# Fitting a minibinder to a Methylocystis plasmid stabilization protein

Let's begin with a phenylalanine. It sits on a target helix among acidic neighbours, offering an aromatic surface in a largely polar stretch. Our target was a plasmid stabilization protein from Methylocystis, possibly just one domain of it.

Target sequence: MTRKVAFSNATLRDLDEIFEYLAEQSQDLARARRLLDSILDHLEKIASFSTMFGRPRDELALGLRGFAYKKYVIYLRYEGKSLLVVNILHARRDAQALFGPEGGPSP

Starting binder, 76 residues: RRRRPFSRREILALIRRARRGRRRYLRRNRRAYEAENRDDGDGRRARDRDAEVFDFDFARRAMRFFWRLVDRALRR

Structure prediction before any mutation:
């Protein structure tokens, strides 16, 4: 059973910010693009499994799971036949600051 | 390779312009998404842009469109 992957609007912004950061730091946009493509490919792969990936992070938001990929943590929510990607954040970011009372998905 | 063909501000401006183009692309292709909420239900979900979601294949194509705009703008 293959789950349908969906991206939140916040995830699209996260990917843009990651690209922006890498472009500013390395000026190697091809490398930045390859990294983002690998993240997208990885997400499609885990959606093909029936098992749930990532560690539960209910303390951040109910039903949230997170798993590390390279220097990032990918935050997910499994919703029936769908896999919702909620955010993709650099591993050094304090997730509690983002998902806590103030940093929730509502900007 | 090319060491700093653009300043940081120039890179940011190009990224913001490409991001706007991607948003227009996504908006143009989301009409069916809004129509889904007419009958019933959670009108708030349809109106809450923070909760807006995109199909993976559609989002991937939008991201590739974004990359092409940036790559083209930085070509010298």

That phenylalanine is target F19. The starting binder met it with helices 1 and 2, while a short binder strand paired with the target strand around F7. Every structure and outcome here was computed, and none was checked by experiment. Each trial changed the best binder so far, which we'll call the incumbent.

## 1. R22L + D50A + F54E

With R22L + D50A + F54E, predicted affinity fell, and no reliable pose remained. Binder R22, on helix 1, had formed a salt bridge with target D16, while loop residue D50 only grazed target N9. Strand residue F54 had lain against target N9 and L12. Placing a charge beside that leucine may have hurt, but the changes weren't separated.

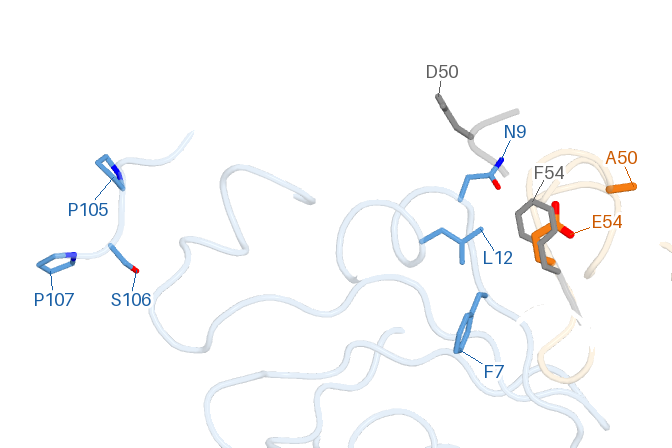
F54E and D50A near target F7, N9 and L12, with old side chains gray, new ones orange and target residues blue. Throughout, dashed lines are the polar contacts of just the one model drawn; only those that persist from model to model count as bonds in the text.

## 2. R49K + R60Y

R49K + R60Y was predicted to be deleterious, leaving the binder's placement uncertain. The loop change kept a positive charge where the binder merely brushed target N9. I'd sooner suspect position 60 on helix 2, since tyrosine cannot replace arginine's salt bridge to target E44.

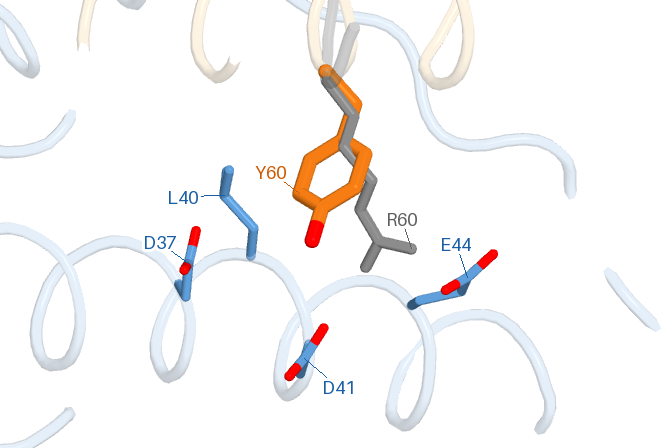
R60Y beside target D37, L40, D41 and E44.

## 3. R22S + R27E + W67Y

Predicted affinity dropped with R22S + R27E + W67Y, again without a trustworthy pose. On binder helix 1, R22 had paired with target D16, and R27 had no regular partner. On helix 2, W67 had covered target F19, R33 and L36. We can't tell which change mattered.

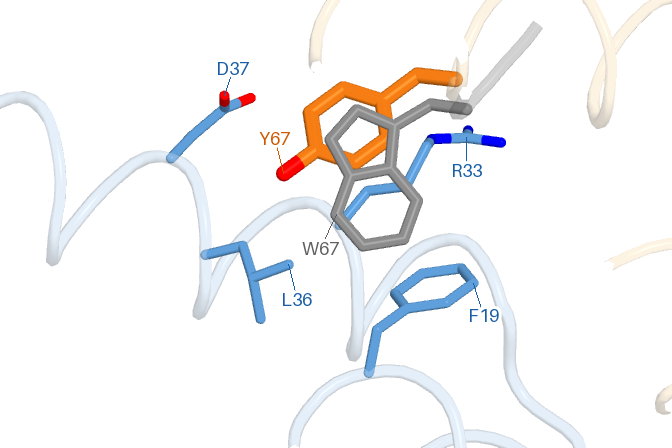
W67Y with target F19, R33, L36 and D37.

## 4. F56L + A59V

F56L + A59V was predicted to be beneficial and became the incumbent. At the start of binder helix 2, leucine kept phenylalanine's backbone hydrogen bond to target V5 and its contacts with target V5, F7, L40 and E44. A turn along, valine settled against target F7 and L12, which alanine had scarcely reached. Fuller hydrophobic packing plausibly outweighed losses elsewhere, including binder D71's salt bridge to target R33.

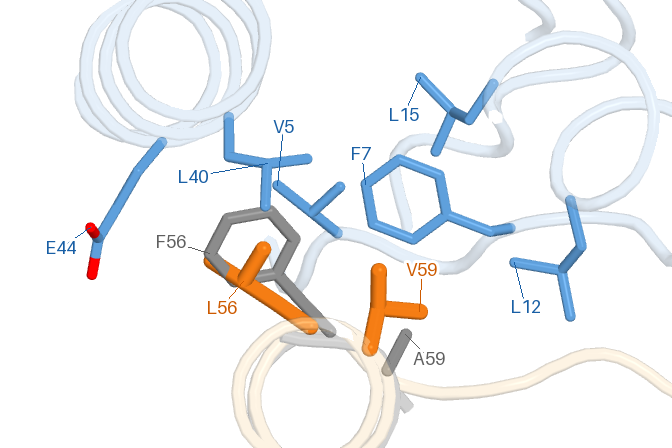
F56L and A59V among target V5, F7, L12, L15, L40 and E44.

## 5. R22A + D50G + L56Y

R22A + D50G + L56Y was predicted to be neutral, so the incumbent stayed. Binder Y56 kept leucine's contacts and added a hydrogen bond to the backbone of target L40. Against that, binder positions 22 and 60 lost their salt bridges to target D16 and E44, so gains and losses may have cancelled. Loop position 50 had no lasting contact either way.

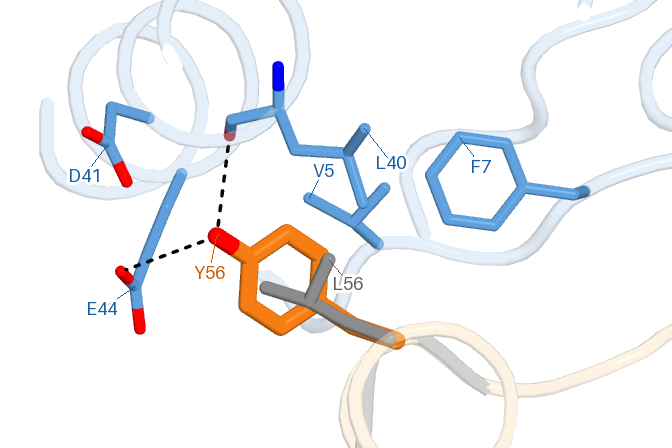
L56Y with target V5, F7, L40, D41 and E44.

## 6. L56Y + F66D

L56Y + F66D was predicted to be damaging. Binder Y56 made the same contacts as in the neutral trial we just saw, which points toward position 66 on helix 2. Phenylalanine there had rested against target F19, whereas aspartate, short and charged, held on to nothing.

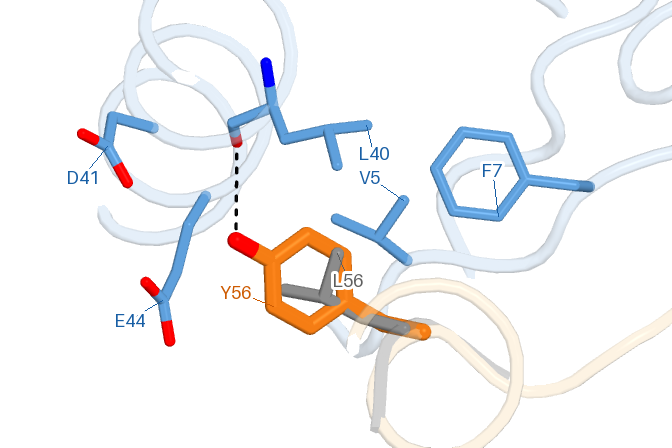
L56Y amid target V5, F7, L40, D41 and E44.

## 7. R3Y + D42V

R3Y + D42V left predicted affinity about level and wasn't kept. Both changes replaced a charged residue in a binder loop, and neither position touched the target consistently before or after.

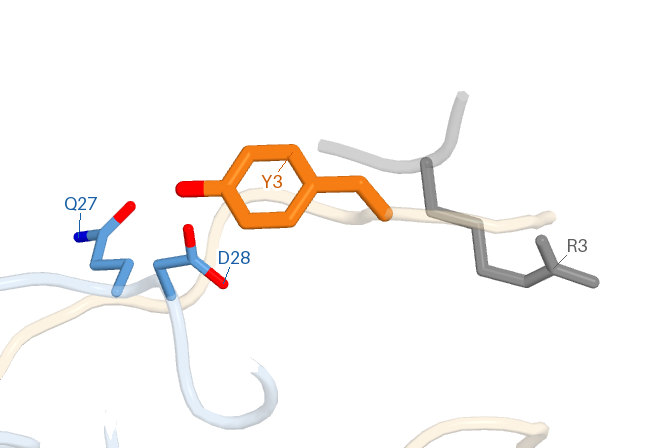
R3Y near target Q27 and D28, with the old binder laid onto the new pose.

## 8. I11P + E52Q + R60L

Under I11P + E52Q + R60L, predicted affinity declined and the pose became unreliable. Binder I11 had touched target Q27, and loop residue E52 had skimmed the target strand. Binder R60 had lain along target L40 while bridging to target D41 and E44. Leucine cannot make those bridges, and proline may have disturbed helix 1; either could explain the result.

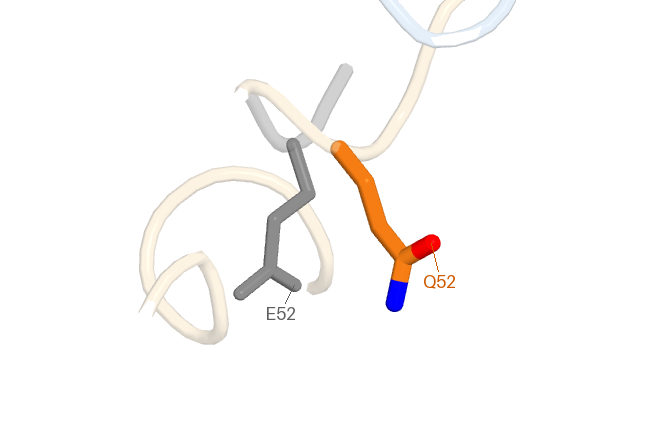
E52Q, with no target residue close enough to draw.

## 9. I11M + R22E

I11M + R22E was predicted to be tolerated, with no gain to carry forward. On binder helix 1, methionine kept the contact with target Q27 and also reached target L29. Glutamate at binder position 22 put a like charge beside target D16, so that salt bridge looked dispensable, unless methionine masked its loss.

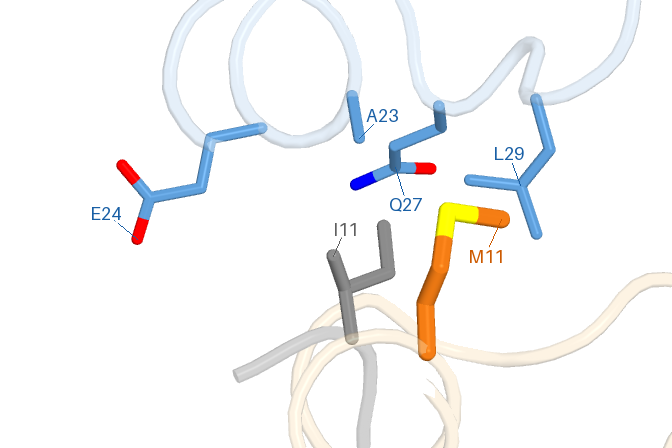
I11M near target A23, E24, Q27 and L29.

## 10. I11T + V53I

Predicted affinity held steady with I11T + V53I, and so did the incumbent. The smaller threonine at binder position 11 met target A23 instead of Q27. In the binder strand, isoleucine added target L84 to valine's contact with target A6. Both side chains are β-branched, which suits a strand.

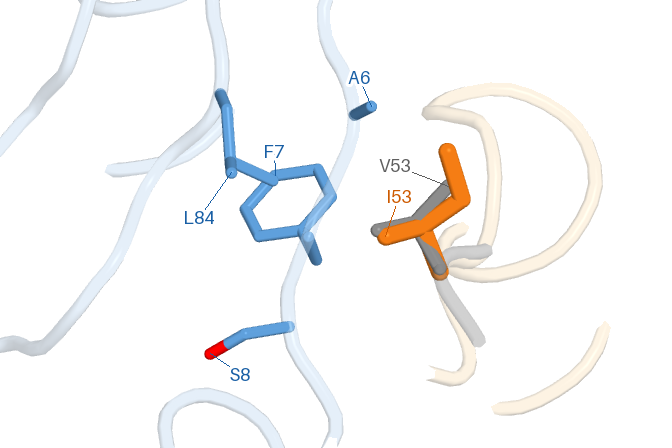
V53I beside target A6, F7, S8 and L84.

## 11. R19Q + M63L + W67Y

R19Q + M63L + W67Y raised predicted affinity, giving us a new incumbent. Binder Q19 traded salt bridges with target D16 and E20 for a hydrogen bond to D16's backbone, while binder R23 picked up a bridge to D16. On helix 2, L63 kept target L40 but released L36.

Binder Y67 left target F19 and L29, stayed against R33 and hydrogen-bonded to D37. A ring with a hydroxyl may suit that charged edge, though trial 3 included W67Y too, and no change here can take sole credit.

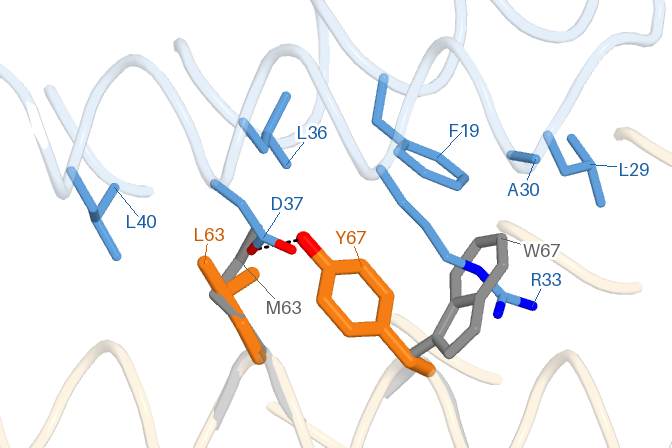
W67Y and M63L with target F19, L29, R33, L36, D37 and L40.

## 12. D42V + A62G

With D42V + A62G, predicted affinity rose sharply, and both changes joined the incumbent. Binder V42, in its loop, now just grazed target A6 and S82, while position 62 on helix 2 had no persistent contact as alanine or glycine. The contacts don't explain this gain. D42V was part of a neutral pair in trial 7, hinting at A62G, but the background differed.

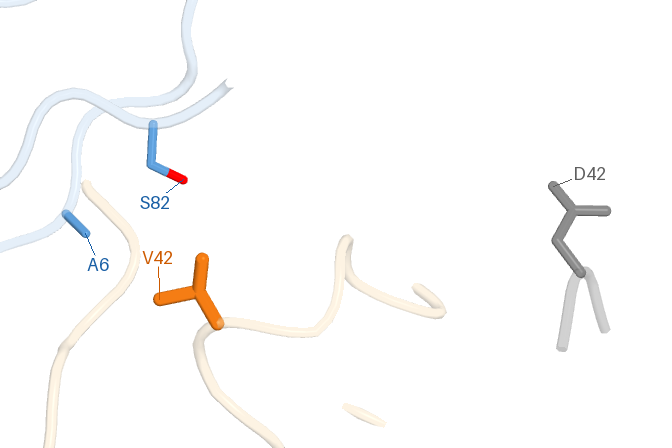
D42V near target A6 and S82, with the old binder laid onto the new pose.

## 13. R3Y + R8P + L26M

R3Y + R8P + L26M was predicted to be advantageous and was carried forward. Binder P8 gave up arginine's hydrogen bond to the backbone of target E24 and only brushed target Q27. Binder position 26 still skimmed target L12, and position 3 remained unengaged. Proline often suits the start of a helix, as here in helix 1, but the contacts leave the gain unexplained.

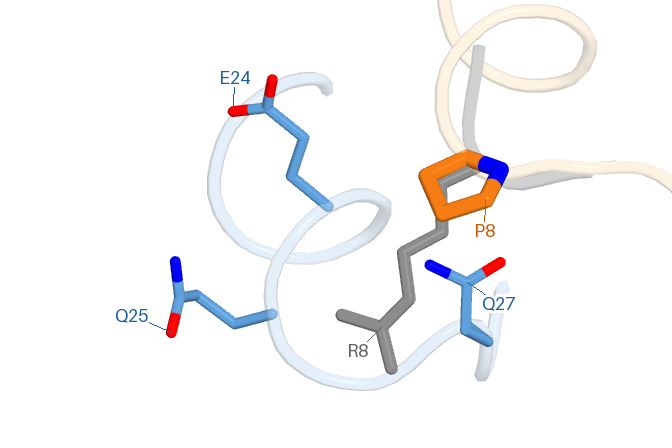
R8P near target E24, Q25 and Q27.

## 14. Y25E + G41E

Y25E + G41E lowered predicted affinity. Neither binder position, on helix 1 and in a loop respectively, engaged the target steadily before or after. Binder Y67 lost its packing against target D37, but the cause remained unclear; perhaps the new glutamates affected the binder's own fold.

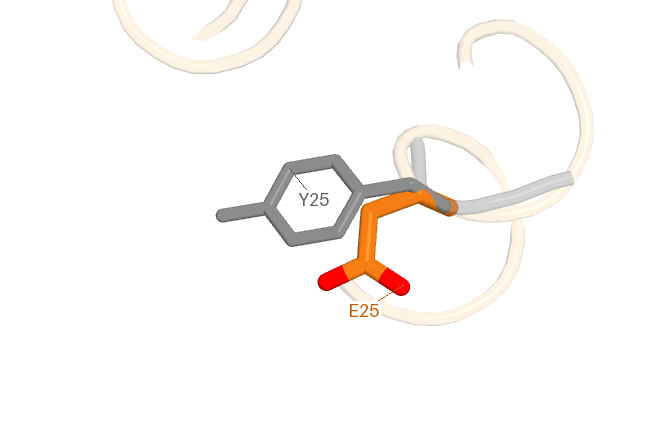
Y25E, with no target residue near enough to draw.

## 15. E34V + D55S + R72E

E34V + D55S + R72E was predicted to be neutral and was set aside. In the binder strand, serine lightly touched target V5, as aspartate had, and also F7. The two helical positions had no regular target partners, consistent with the flat result.

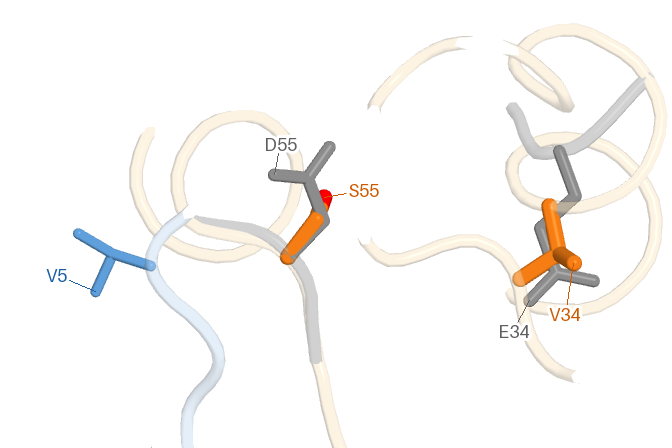
D55S and E34V, with target V5.

## 16. G41E + D55S

G41E + D55S made little difference to predicted affinity, so the incumbent remained. Binder E41 found no stable partner, and S55 merely grazed target V5. Binder Y67 again lost its packing against target D37, so Y25E became the likelier culprit in trial 14.

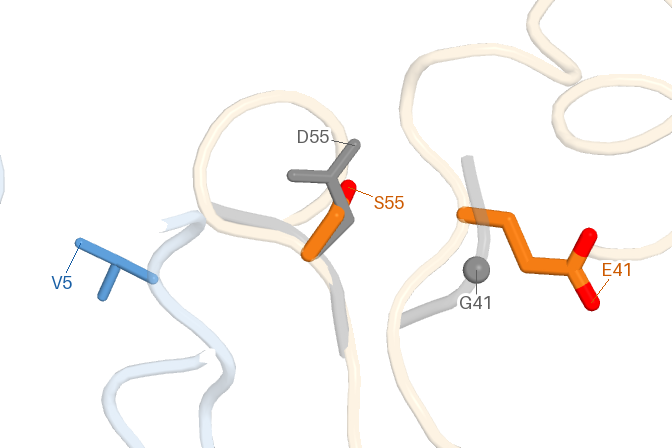
D55S and G41E, with target V5.

## 17. D55E + L56V

D55E + L56V was predicted to be tolerated, without displacing the incumbent. The longer glutamate at binder position 55 reached target K4, which also gained a salt bridge from binder D57. Binder V56 preserved the backbone bond to target V5 and leucine's contacts, adding target L40. Apparently a smaller hydrophobic side chain sufficed.

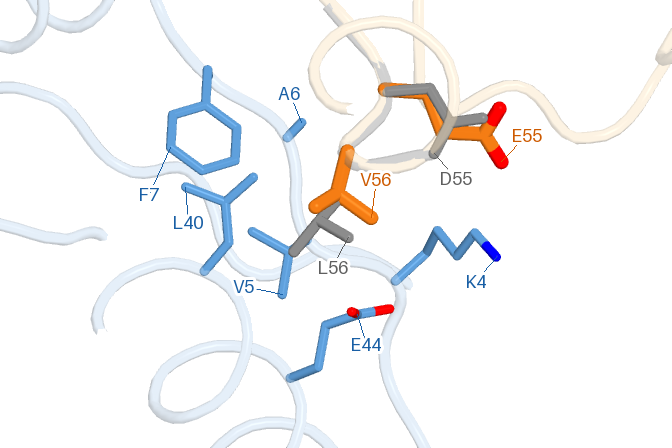
L56V and D55E with target K4, V5, A6, F7, L40 and E44.

## 18. I15P + Q19H

Predicted affinity fell steeply with I15P + Q19H, and no dependable pose survived. Binder I15 had leaned on target F19, while binder Q19 had touched target E20 and hydrogen-bonded to D16's backbone. Proline, lacking a backbone NH, probably disrupted the middle of helix 1, though histidine may have contributed.

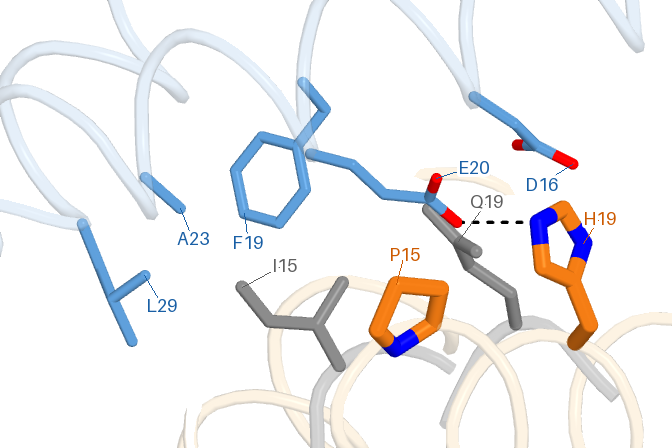
Q19H and I15P near target D16, F19, E20, A23 and L29.

## What this target wants

The best design was the incumbent from trial 13, with far higher predicted affinity than the start and a confidently modelled interface. It carried R3Y + R8P + R19Q + L26M + D42V + F56L + A59V + A62G + M63L + W67Y.

Final sequence: RRYRPFSPREILALIRRAQRGRRRYMRRNRRAYEAENRDDGVGRRARDRDAEVFDLDFVRRGLRFFYRLVDRALRR

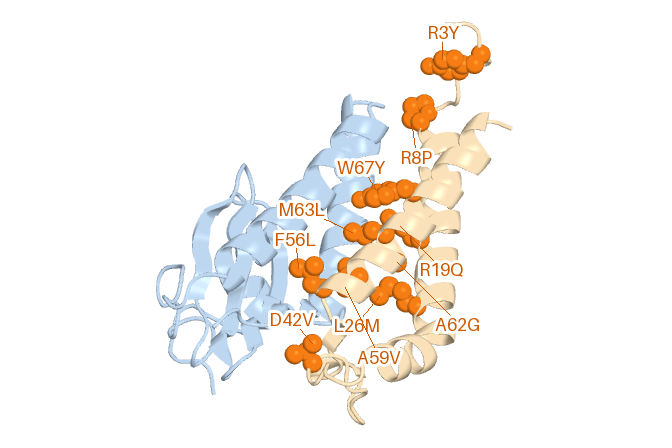
The final complex, with the target pale blue, the binder pale orange and side chains that differ from the start as orange spheres.

So what do the predictions favor? They favor hydrophobic cover for target F19 from binder I15 and F66, and backbone pairing from binder positions 52, 54 and 56 to target N9, F7 and V5. Nearby, binder V53, F54, L56, V59 and L63 supplied nonpolar surface for target A6, F7, L12 and L40. Position 56 accepted both aliphatic and aromatic side chains.

Around that core, the predictions favor polar partners: binder R60 for target D41 and E44, Y67 for target D37, and Q19 with nearby arginines for target D16 and E20. Binder G62 and P8 came with predicted gains that their contacts didn't explain, while positions 11, 22 and 55 looked flexible.

The predictions argue against acidic replacements for binder F54 or F66, removing R60, and proline at 11 or 15. Each came with other changes, so treat these cautions as inferences.